Biochemist: The target is the FaeA-like protein from Erwiniaceae: MRDNCIKNAKRKISVDKVIRAINEFFEESGSNNASSISASTRDIANRSELSIYNARHILIKLEQEGVITSFKKENSKSLYWNKTGAFKG
The starting antibody Fv, with its heavy chain (HC) and light chain (LC) each numbered sequentially, is: VH: QVQLVQSGAEVKKPGSSVKVSCKASGYTLDSYNASWVRQAPGQGLEYLGIIFTLLESTNYNEKFKGRVTITADKSTSTAYMELSSLRSEDTAVYYCARFIVKRGKGEGAMGVWGQGTMVTVSS VL: DVVMTQSPLSLPVTLGQPASISCRSSQSLLDSNGKTYLYWFQQRPGQSPRRLIYEVSNRDSGVPDRFSGSGSGTDFTLKISRVEAEDVGVYYCMQELNGTYTFGQGTKLEIK

Backbone model:
Amino acid sequence: MRDNCIKNAKRKISVDKVIRAINEFFEESGSNNASSISASTRDIANRSELSIYNARHILIKLEQEGVITSFKKENSKSLYWNKTGAFKG
Amino acid sequence: QVQLVQSGAEVKKPGSSVKVSCKASGYTLDSYNASWVRQAPGQGLEYLGIIFTLLESTNYNEKFKGRVTITADKSTSTAYMELSSLRSEDTAVYYCARFIVKRGKGEGAMGVWGQGTMVTVSS
Amino acid sequence: DVVMTQSPLSLPVTLGQPASISCRSSQSLLDSNGKTYLYWFQQRPGQSPRRLIYEVSNRDSGVPDRFSGSGSGTDFTLKISRVEAEDVGVYYCMQELNGTYTFGQGTKLEIK
């Protein structure tokens, strides 16, 4: 029971870090509505201070929830992310 | 592929509450959203609210804030909508809906709909 | 709150002819990320709503290419290039701004 509570608290902190990182990225980058605004998994991991693996895991679950979406850019091996209309910050 | 199956029709008296369920058929997801929309007879669609299970957050249409409560059971992939202090104008078909979520396709809101649940409020 | 206004509310159309439905929002639907979250739904008689179009102009899987969406800012249009009998029903636009949703009043499409 205690271990479950600790795991849930750590997951919530990590999710909050990823949400904050997404908000910060799009606030800093959103000077042009015509631009291709998107964040790589590395961008989010760096800003959230999480490993790339942990950030990717959370991003995939946020995509399952429908608040973000992923895509690949041509000439890049990185997965890129954008928010959806469901994302409130 | 994914189907949303809602609980059956209900007849309620004014002043009571109703709780409608919405279960994803076919598989269980531990991270999802569920939104609720109603339609009074002969009327248009009206948004009630949404729950995000990973974020553990809800958003409600201000018109219904204080009367609507949306919850979810992650273990069964079932969402619930409870409407309290029922009035005759709450007579409607209540729908649940979820995003279509595919890697690389940001298809957005309300891509999958339940069959609807008729709630009749009469004295 | 964002108000969504559809016109016409009733649309009788001859089989095989085009149909056009207008949707206007009370404020710009352009999100800070440069996208516009405007949706179109079809509700056939006796059925649940079905999404046709997402993000203004993208057709959902299985939606015939005779359906097209366009628009920007506050003005949006759903077009059916050649109406078929199965297109009878009510059409709704919906906005998604800041994680909340508003439907238009609906447009009832009928074959005359």
């Amino acid at each position: 029971m205690r271990d479950n509570c600790i795991k849930n608290a750590k997951r919530k902190i990590s999710v909050d870090k990823v949400i904050r990182a997404i908000n910060e990225f799009f606030e800093e980058s959103g000077s042009n509505n015509a631009s291709s605004i998107s964040a790589s998994t590395r961008d989010i991991a760096n800003r959230s201070e999480l490993s790339i693996y942990n950030a990717r895991h959370i991003l995939i679950k946020l995509e399952q929830e429908g608040v973000i979406t992923s895509f690949k850019k041509e000439n890049s091996k990185s997965l890129y992310w954008n928010k959806t209309g469901a994302f409130k910050g | 592929q994914v189907q949303l199956v809602q609980s059956g029709a209900e007849v309620k008296k004014p002043g009571s509450s109703v709780k409608v369920s919405c279960k994803a058929s076919g598989y269980t997801l531990d991270s999802y959203n569920a939104s609720w929309v109603r339609q009074a007879p002969g009327q248009g669609l009206e948004y009630l609210g949404i729950i995000f299970t990973l974020l553990e957050s809800t958003n409600y249409n201000e018109k219904f804030k204080g009367r609507v409560t949306i919850t979810a059971d992650k273990s069964t992939s079932t969402a619930y909508m409870e409407l309290s202090s029922l009035r005759s104008e709450d007579t409607a078909v209540y729908y649940c809906a979820r995003f279509i979520v595919k890697r690389g396709k940001g298809e957005g809101a309300m891509g999958v709909w339940g069959q609807g649940t008729m709630v009749t409020v009469s004295s | 709150d964002v108000v969504m206004t559809q016109s016409p509310l009733s649309l009788p159309v001859t089989l095989g002819q085009p149909a056009s439905i207008s949707c206007r929002s009370s404020q710009s639907l352009l999100d800070s990320n440069g996208k516009t979250y405007l949706y179109w739904f079809q509700q056939r008689p006796g059925q649940s709503p079905r999404r046709l179009i997402y993000e203004v102009s993208n057709r959902d899987s299985g939606v015939p290419d005779r359906f097209s969406g366009s628009g920007s800012g506050t003005d949006f249009t759903l077009k059916i290039s050649r109406v078929e009998a199965e297109d009878v029903g009510v059409y709704y636009c919906m906005q998604e701004l800041n994680g909340t949703y508003t439907f238009g009043q609906g447009t009832k499409l009928e074959i005359k």

Structural biologist: Every structure and binding outcome here is a prediction, with no experiment behind it.

Biochemist: For the first round, true or false: HC E56P/LC N33H weakens binding.

Structural biologist: True, predicted binding weakens, so the start remains the running best. LC N33 hydrogen-bonds to target N82 and the K83 backbone, while HC E56 only grazes target R11. The variant cannot be placed reliably. Histidine may spoil those bonds, or proline may distort CDR-H2.

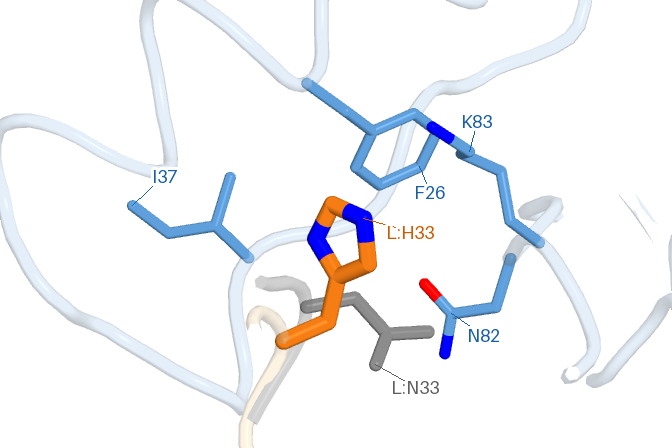
LC N33H near target N82 and K83, with the old side chain gray, the new one orange and target residues blue. These views use one predicted model apiece and draw its polar contacts as dashes; the text follows the consensus of the predictions, so the two can differ.

Biochemist: Is binding lost with HC S31D/L54D?

Structural biologist: Yes, predicted binding falls sharply, leaving no dependable pose. In the running best, HC S31 bonds to the target's K61 backbone, and HC L54 rests against target V15, K61 and L62. Burying a carboxylate on that largely nonpolar patch is probably costly, though either aspartate could contribute.

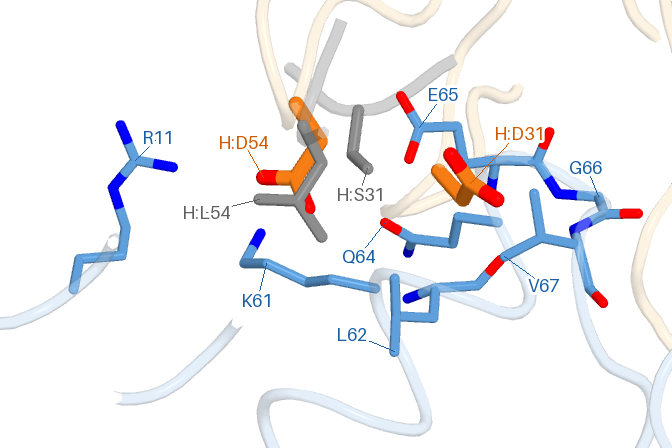
HC S31D/L54D overlaid on the earlier pose, near target K61, L62 and E65.

Biochemist: Would you keep HC F99Y/G106Y or drop it?

Structural biologist: Keep it; modelled binding improves, making this the running best. HC 99 contacts target A86 with either ring, though tyrosine loses target G66. HC 106 trades a backbone hydrogen bond to target T69 for packing against G66, T69 and T84. A ring filling space that glycine leaves empty plausibly helps, but the substitutions aren't separated.

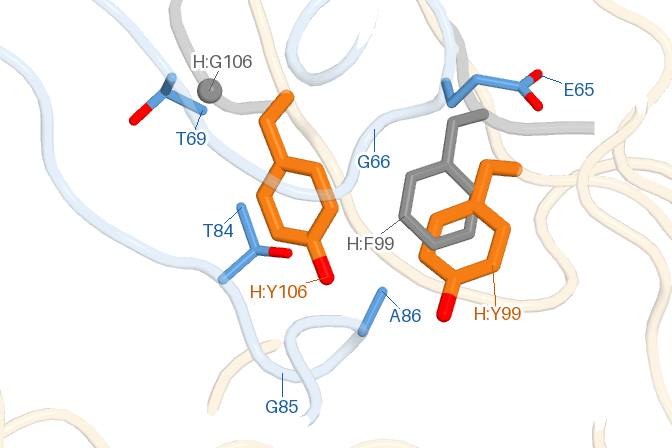
HC F99Y/G106Y with target G66, T69, T84 and A86.

Biochemist: After HC L54I/G104R, does the antibody attach better?

Structural biologist: No, it is predicted to attach less well. HC 54 keeps its backbone bond to target E65, while its packing moves from Q64 toward K61 and L62. HC R104, like the glycine, only brushes the target. These contacts don't clearly explain the decline.

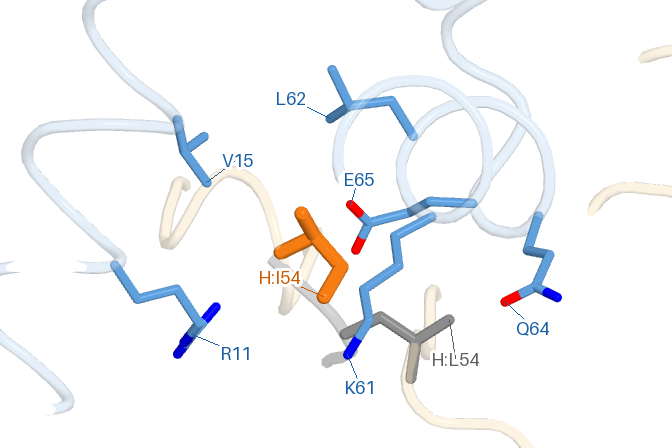
HC L54I beside target K61, L62, Q64 and E65.

Biochemist: I'm tempted to drop HC T53R/L55V. Would I miss a better binder?

Structural biologist: No, drop it; computed binding declines. HC 53 retains its backbone bond to target E65. HC 55 loses both its bond and its packing there, with valine lying against target K61 and L62. That loss may matter, as may the arginine's bulk.

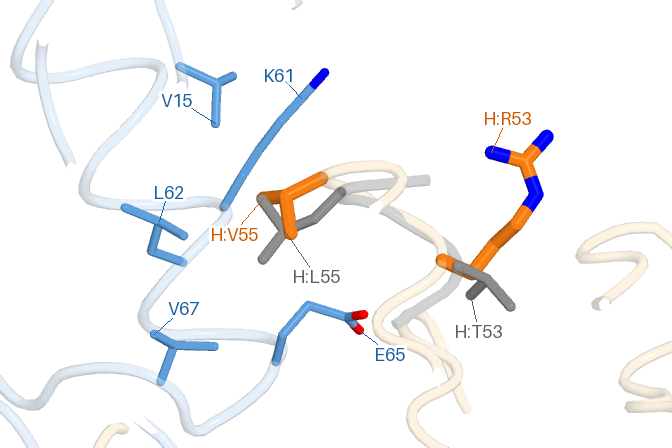
HC T53R/L55V near target K61, L62 and E65.

Biochemist: True or false: HC L55I/LC Y101P makes a weaker binder.

Structural biologist: True, it is weaker in the model. HC I55 reaches target I19 and V67 and adds a backbone bond to K12, but LC 101 loses its faint touch on target A86. Elsewhere, HC G104 gains a backbone bond, while HC L54 and Y106 lose some packing and LC S32 releases target K83. The proline may unsettle neighbouring loops, or the branched isoleucine may fit awkwardly.

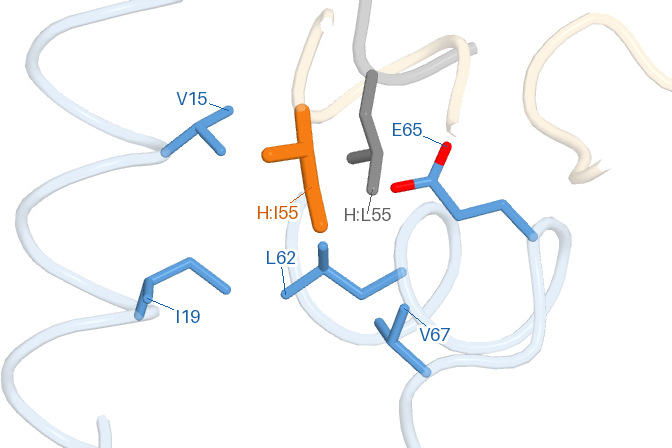
HC L55I among target I19, L62, E65 and V67.

Biochemist: Is binding lost with LC N33P/G99D?

Structural biologist: Yes, the predicted loss is large, and no trustworthy pose emerges. Proline cannot reproduce the side-chain hydrogen bonds from LC N33 to target N82 and K83. LC G99 pairs its backbone with those of target G85 and F87, where an added charge may also be unwelcome.

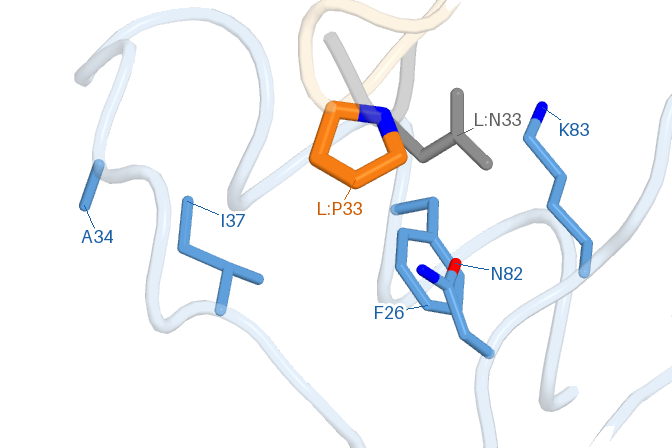
LC N33P overlaid on the earlier pose, near target F26, N82 and K83.

Biochemist: Keep or drop HC S57R/LC D31H?

Structural biologist: Keep it; predicted binding improves greatly, and it becomes the running best. HC 57, previously without a stable contact, now lies along target I19 and forms a salt bridge with E65. Arginine's long stem and charged tip suit that pairing. LC 31 exchanges its salt bridge to target K83 for packing on K83 and T84 and a bond to the T84 backbone. Together these apparently outweigh hydrogen bonds lost at HC N33, HC T53 and LC S32.

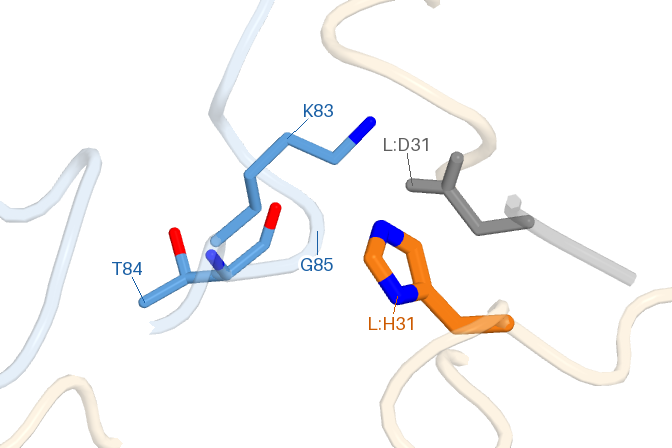
LC D31H with target K83, T84 and G85.

Biochemist: Does the antibody attach better after HC L55R/LC G99L?

Structural biologist: No, modelled binding is about as before, so the running best stands. The pose shifts: HC R55 leaves target K61, L62 and E65, touching V15 and I19 and bonding to the G89 backbone. LC L99 replaces backbone bonds with packing against target A86 and K88. Gains and losses seem to cancel.

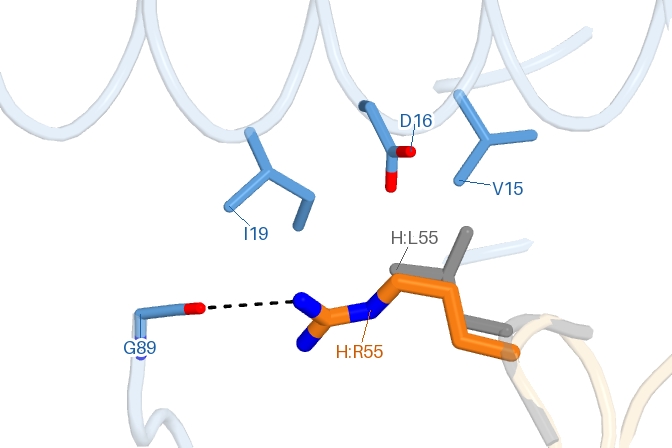
HC L55R near target V15, I19 and G89, with the old binder overlaid on the new pose.

Biochemist: I'm inclined to leave HC L55N/Y99F off the panel. Would that cost me a better binder?

Structural biologist: Yes, keep it; it is predicted to bind better and becomes the running best. HC N55 gives up leucine's contacts with target K61, L62 and E65, sitting against K12 and V15 and hydrogen-bonding to D16. A small amide seems suited to that partly charged stretch of helix. HC 99, phenylalanine again, still meets target A86. HC D30 also regains a salt bridge to target K61, and HC N33 and T53 regain bonds to target E65. Neither substitution can take sole credit.

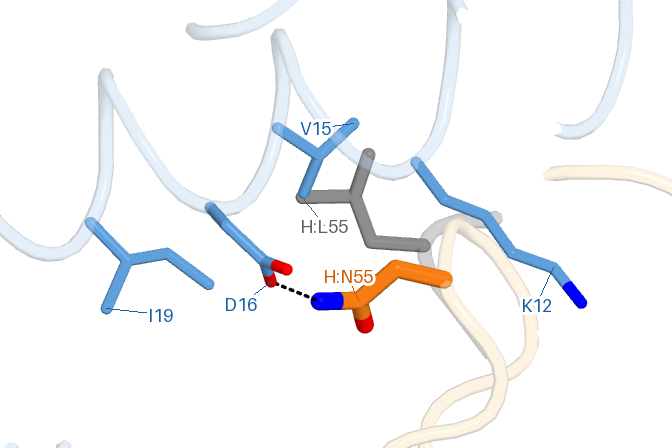
HC L55N near target K12, V15 and D16, with the old binder overlaid on the new pose.

Biochemist: True or false: HC L54D/LC N33Y weakens binding.

Structural biologist: True, expected binding is far weaker, with no reliable placement. Aspartate again puts charge where leucine covers target V15, K61 and L62, and tyrosine replaces the small amide bonded to the target's K83 backbone. Both positions figure in earlier losses, so either could be responsible.

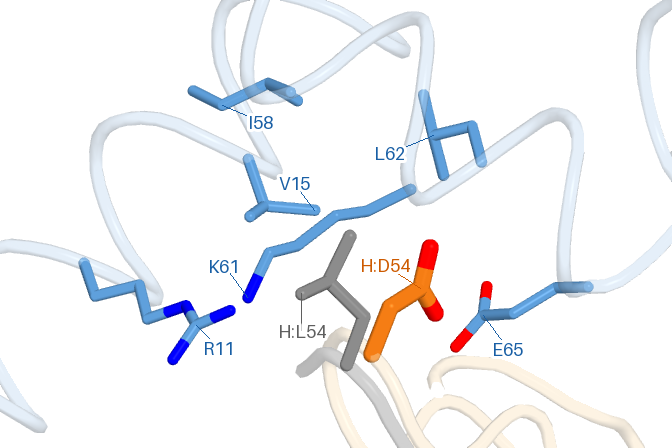
HC L54D overlaid on the earlier pose, beside target V15, K61 and L62.

Biochemist: Is binding lost with HC F99D/LC H31S?

Structural biologist: Yes, computed binding drops steeply. HC 99 loses target A86, LC 31 loses target K83 and T84, and neither replacement finds a lasting contact. Removing two rings probably leaves gaps, and a carboxylate is a poor partner for alanine's methyl group.

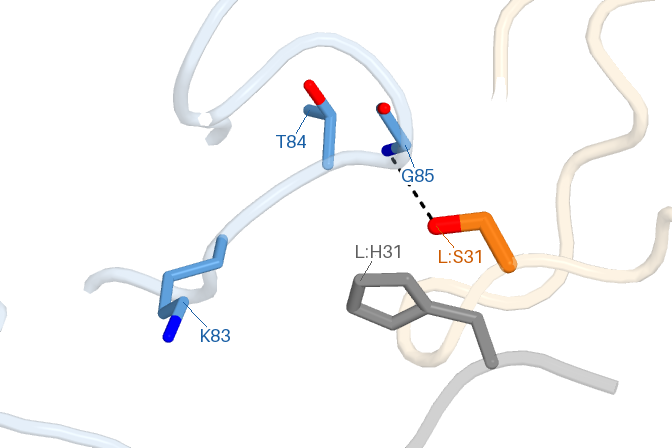
LC H31S with target K83, T84 and G85.

Biochemist: Would you keep HC S31V/Y106E?

Structural biologist: Either way; predicted binding hardly shifts, and the running best stays. Valine turns a glancing approach to target K61, Q64 and E65 into packing and adds a backbone bond to Q64. HC E106 loses target G66 but keeps T84, reaches T69 and bonds to the G85 backbone. The extra contacts bring no evident net benefit.

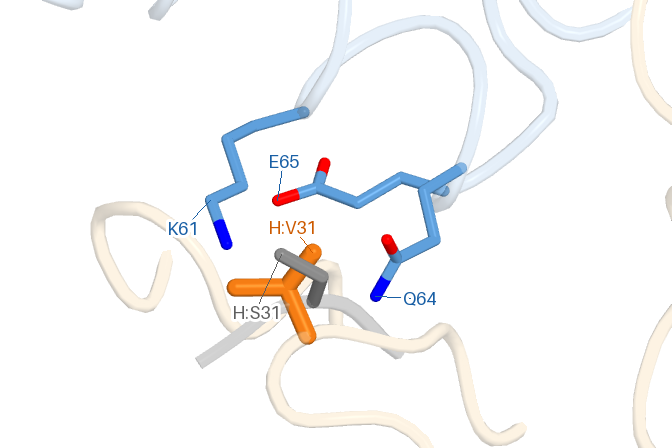
HC S31V beside target K61, Q64 and E65.

Biochemist: After HC Y32S/F99N, does it attach better?

Structural biologist: No, about as before in the model, so it isn't carried forward. HC 32 only skims target E65 either way. HC N99 nearly loses target A86, but HC Y106 now packs there, perhaps compensating. A ring at HC 99 thus looks dispensable, suggesting that the loss with HC F99D/LC H31S owes more to charge or to the LC substitution.

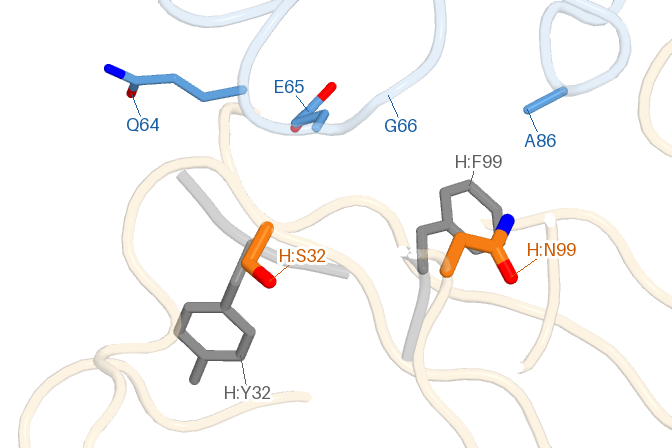
HC Y32S/F99N near target E65, G66 and A86.

Biochemist: If I drop HC F52Y/LC H31T, do I miss a better binder?

Structural biologist: No, it is expected to bind about the same. HC Y52 keeps the ring against target E65 and V67 and adds a hydrogen bond to the A86 backbone. LC T31 loses histidine's hold on target K83 and T84. Either the effects offset each other, or that histidine matters less than its contacts suggest.

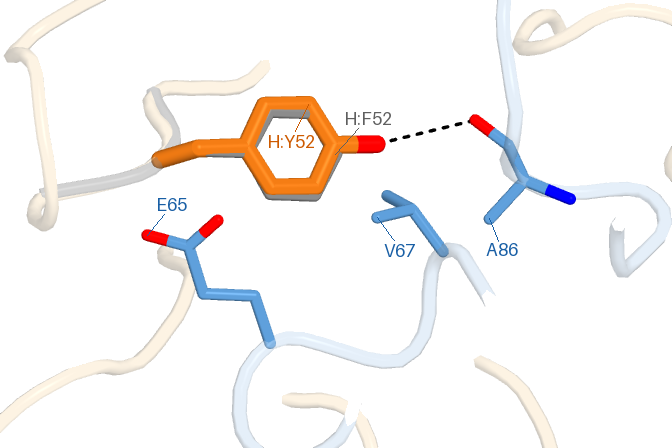
HC F52Y with target E65, V67 and A86.

Biochemist: True or false: HC G104Y/LC Y37H weakens binding.

Structural biologist: False; predicted binding barely moves, and the running best is unchanged. HC Y104 spreads over target S70, F71 and L79, and its backbone bond switches from T69 to E63. The smaller LC H37 keeps target G85, but both it and LC H31 lose packing on target T84, possibly cancelling the gain.

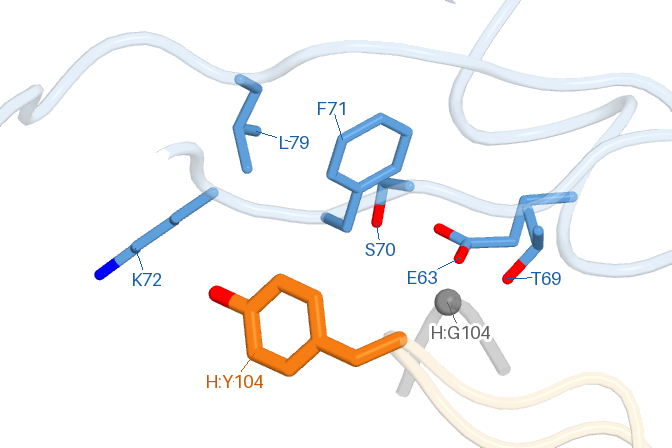
HC G104Y near target E63, S70, F71 and L79, with the old binder overlaid on the new pose.

Biochemist: Is binding lost with HC S31G/T53S?

Structural biologist: No, it's preserved in the prediction, without improving. HC 31 remains only lightly in touch with target K61, Q64 and E65. HC 53 bonds to target E65 through its backbone, which serine supplies as well as threonine does.

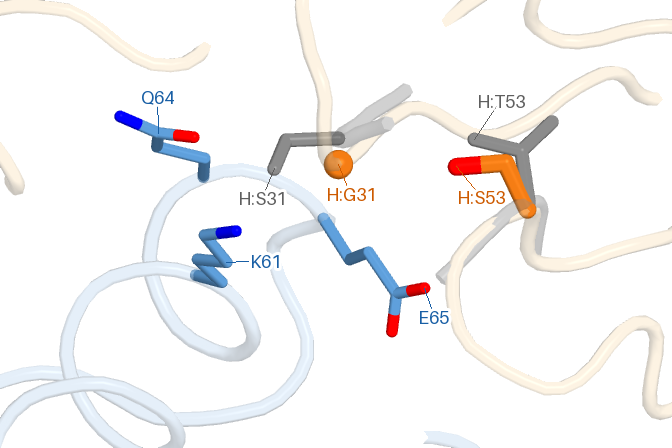
HC S31G/T53S near target K61, Q64 and E65.

Biochemist: Which design comes out best overall?

Structural biologist: The one from round ten, with a confidently modelled interface and far better predicted binding than the start. It carries HC L55N/S57R/G106Y and LC D31H: VH: QVQLVQSGAEVKKPGSSVKVSCKASGYTLDSYNASWVRQAPGQGLEYLGIIFTLNERTNYNEKFKGRVTITADKSTSTAYMELSSLRSEDTAVYYCARFIVKRGKYEGAMGVWGQGTMVTVSS VL: DVVMTQSPLSLPVTLGQPASISCRSSQSLLHSNGKTYLYWFQQRPGQSPRRLIYEVSNRDSGVPDRFSGSGSGTDFTLKISRVEAEDVGVYYCMQELNGTYTFGQGTKLEIK

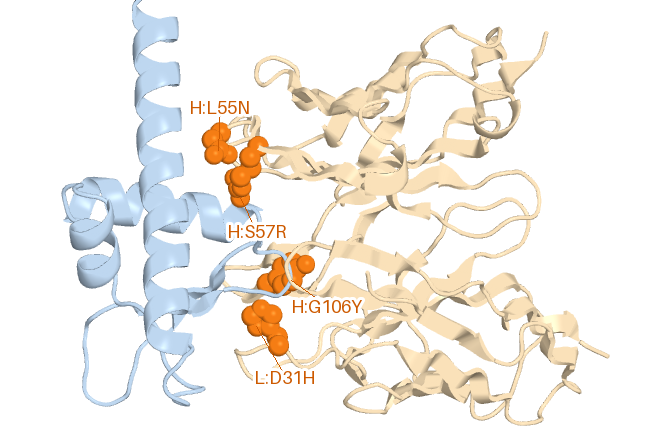
The whole final complex, with the target pale blue, the binder pale orange and side chains that differ from the start as orange spheres.

Biochemist: So what does this target want from a binder?

Structural biologist: The predictions favor a grip on both its helices and its K83 to A86 stretch, though paired substitutions make each preference an inference. On the helices, they favor leucine at HC 54 against target V15 and L62, an aromatic ring at HC 52, and arginine at HC 57 spanning target I19 and E65. Asparagine at HC 55 bonds to target D16, and aspartate at HC 30 pairs with target K61.

Along the other stretch, they favor asparagine at LC 33 for the target's K83 backbone and an uncharged residue at HC 99 by target A86. Rings at HC 106, LC 31 and LC 37 cover target T84, though each is replaceable in some pairing. HC 31 and 32 look permissive.

The predictions argue against aspartate at HC 54, HC 99 or LC 99, and against replacing LC N33. More tentatively, they disfavor beta-branched residues at HC 54 or 55 and new prolines in the binding loops.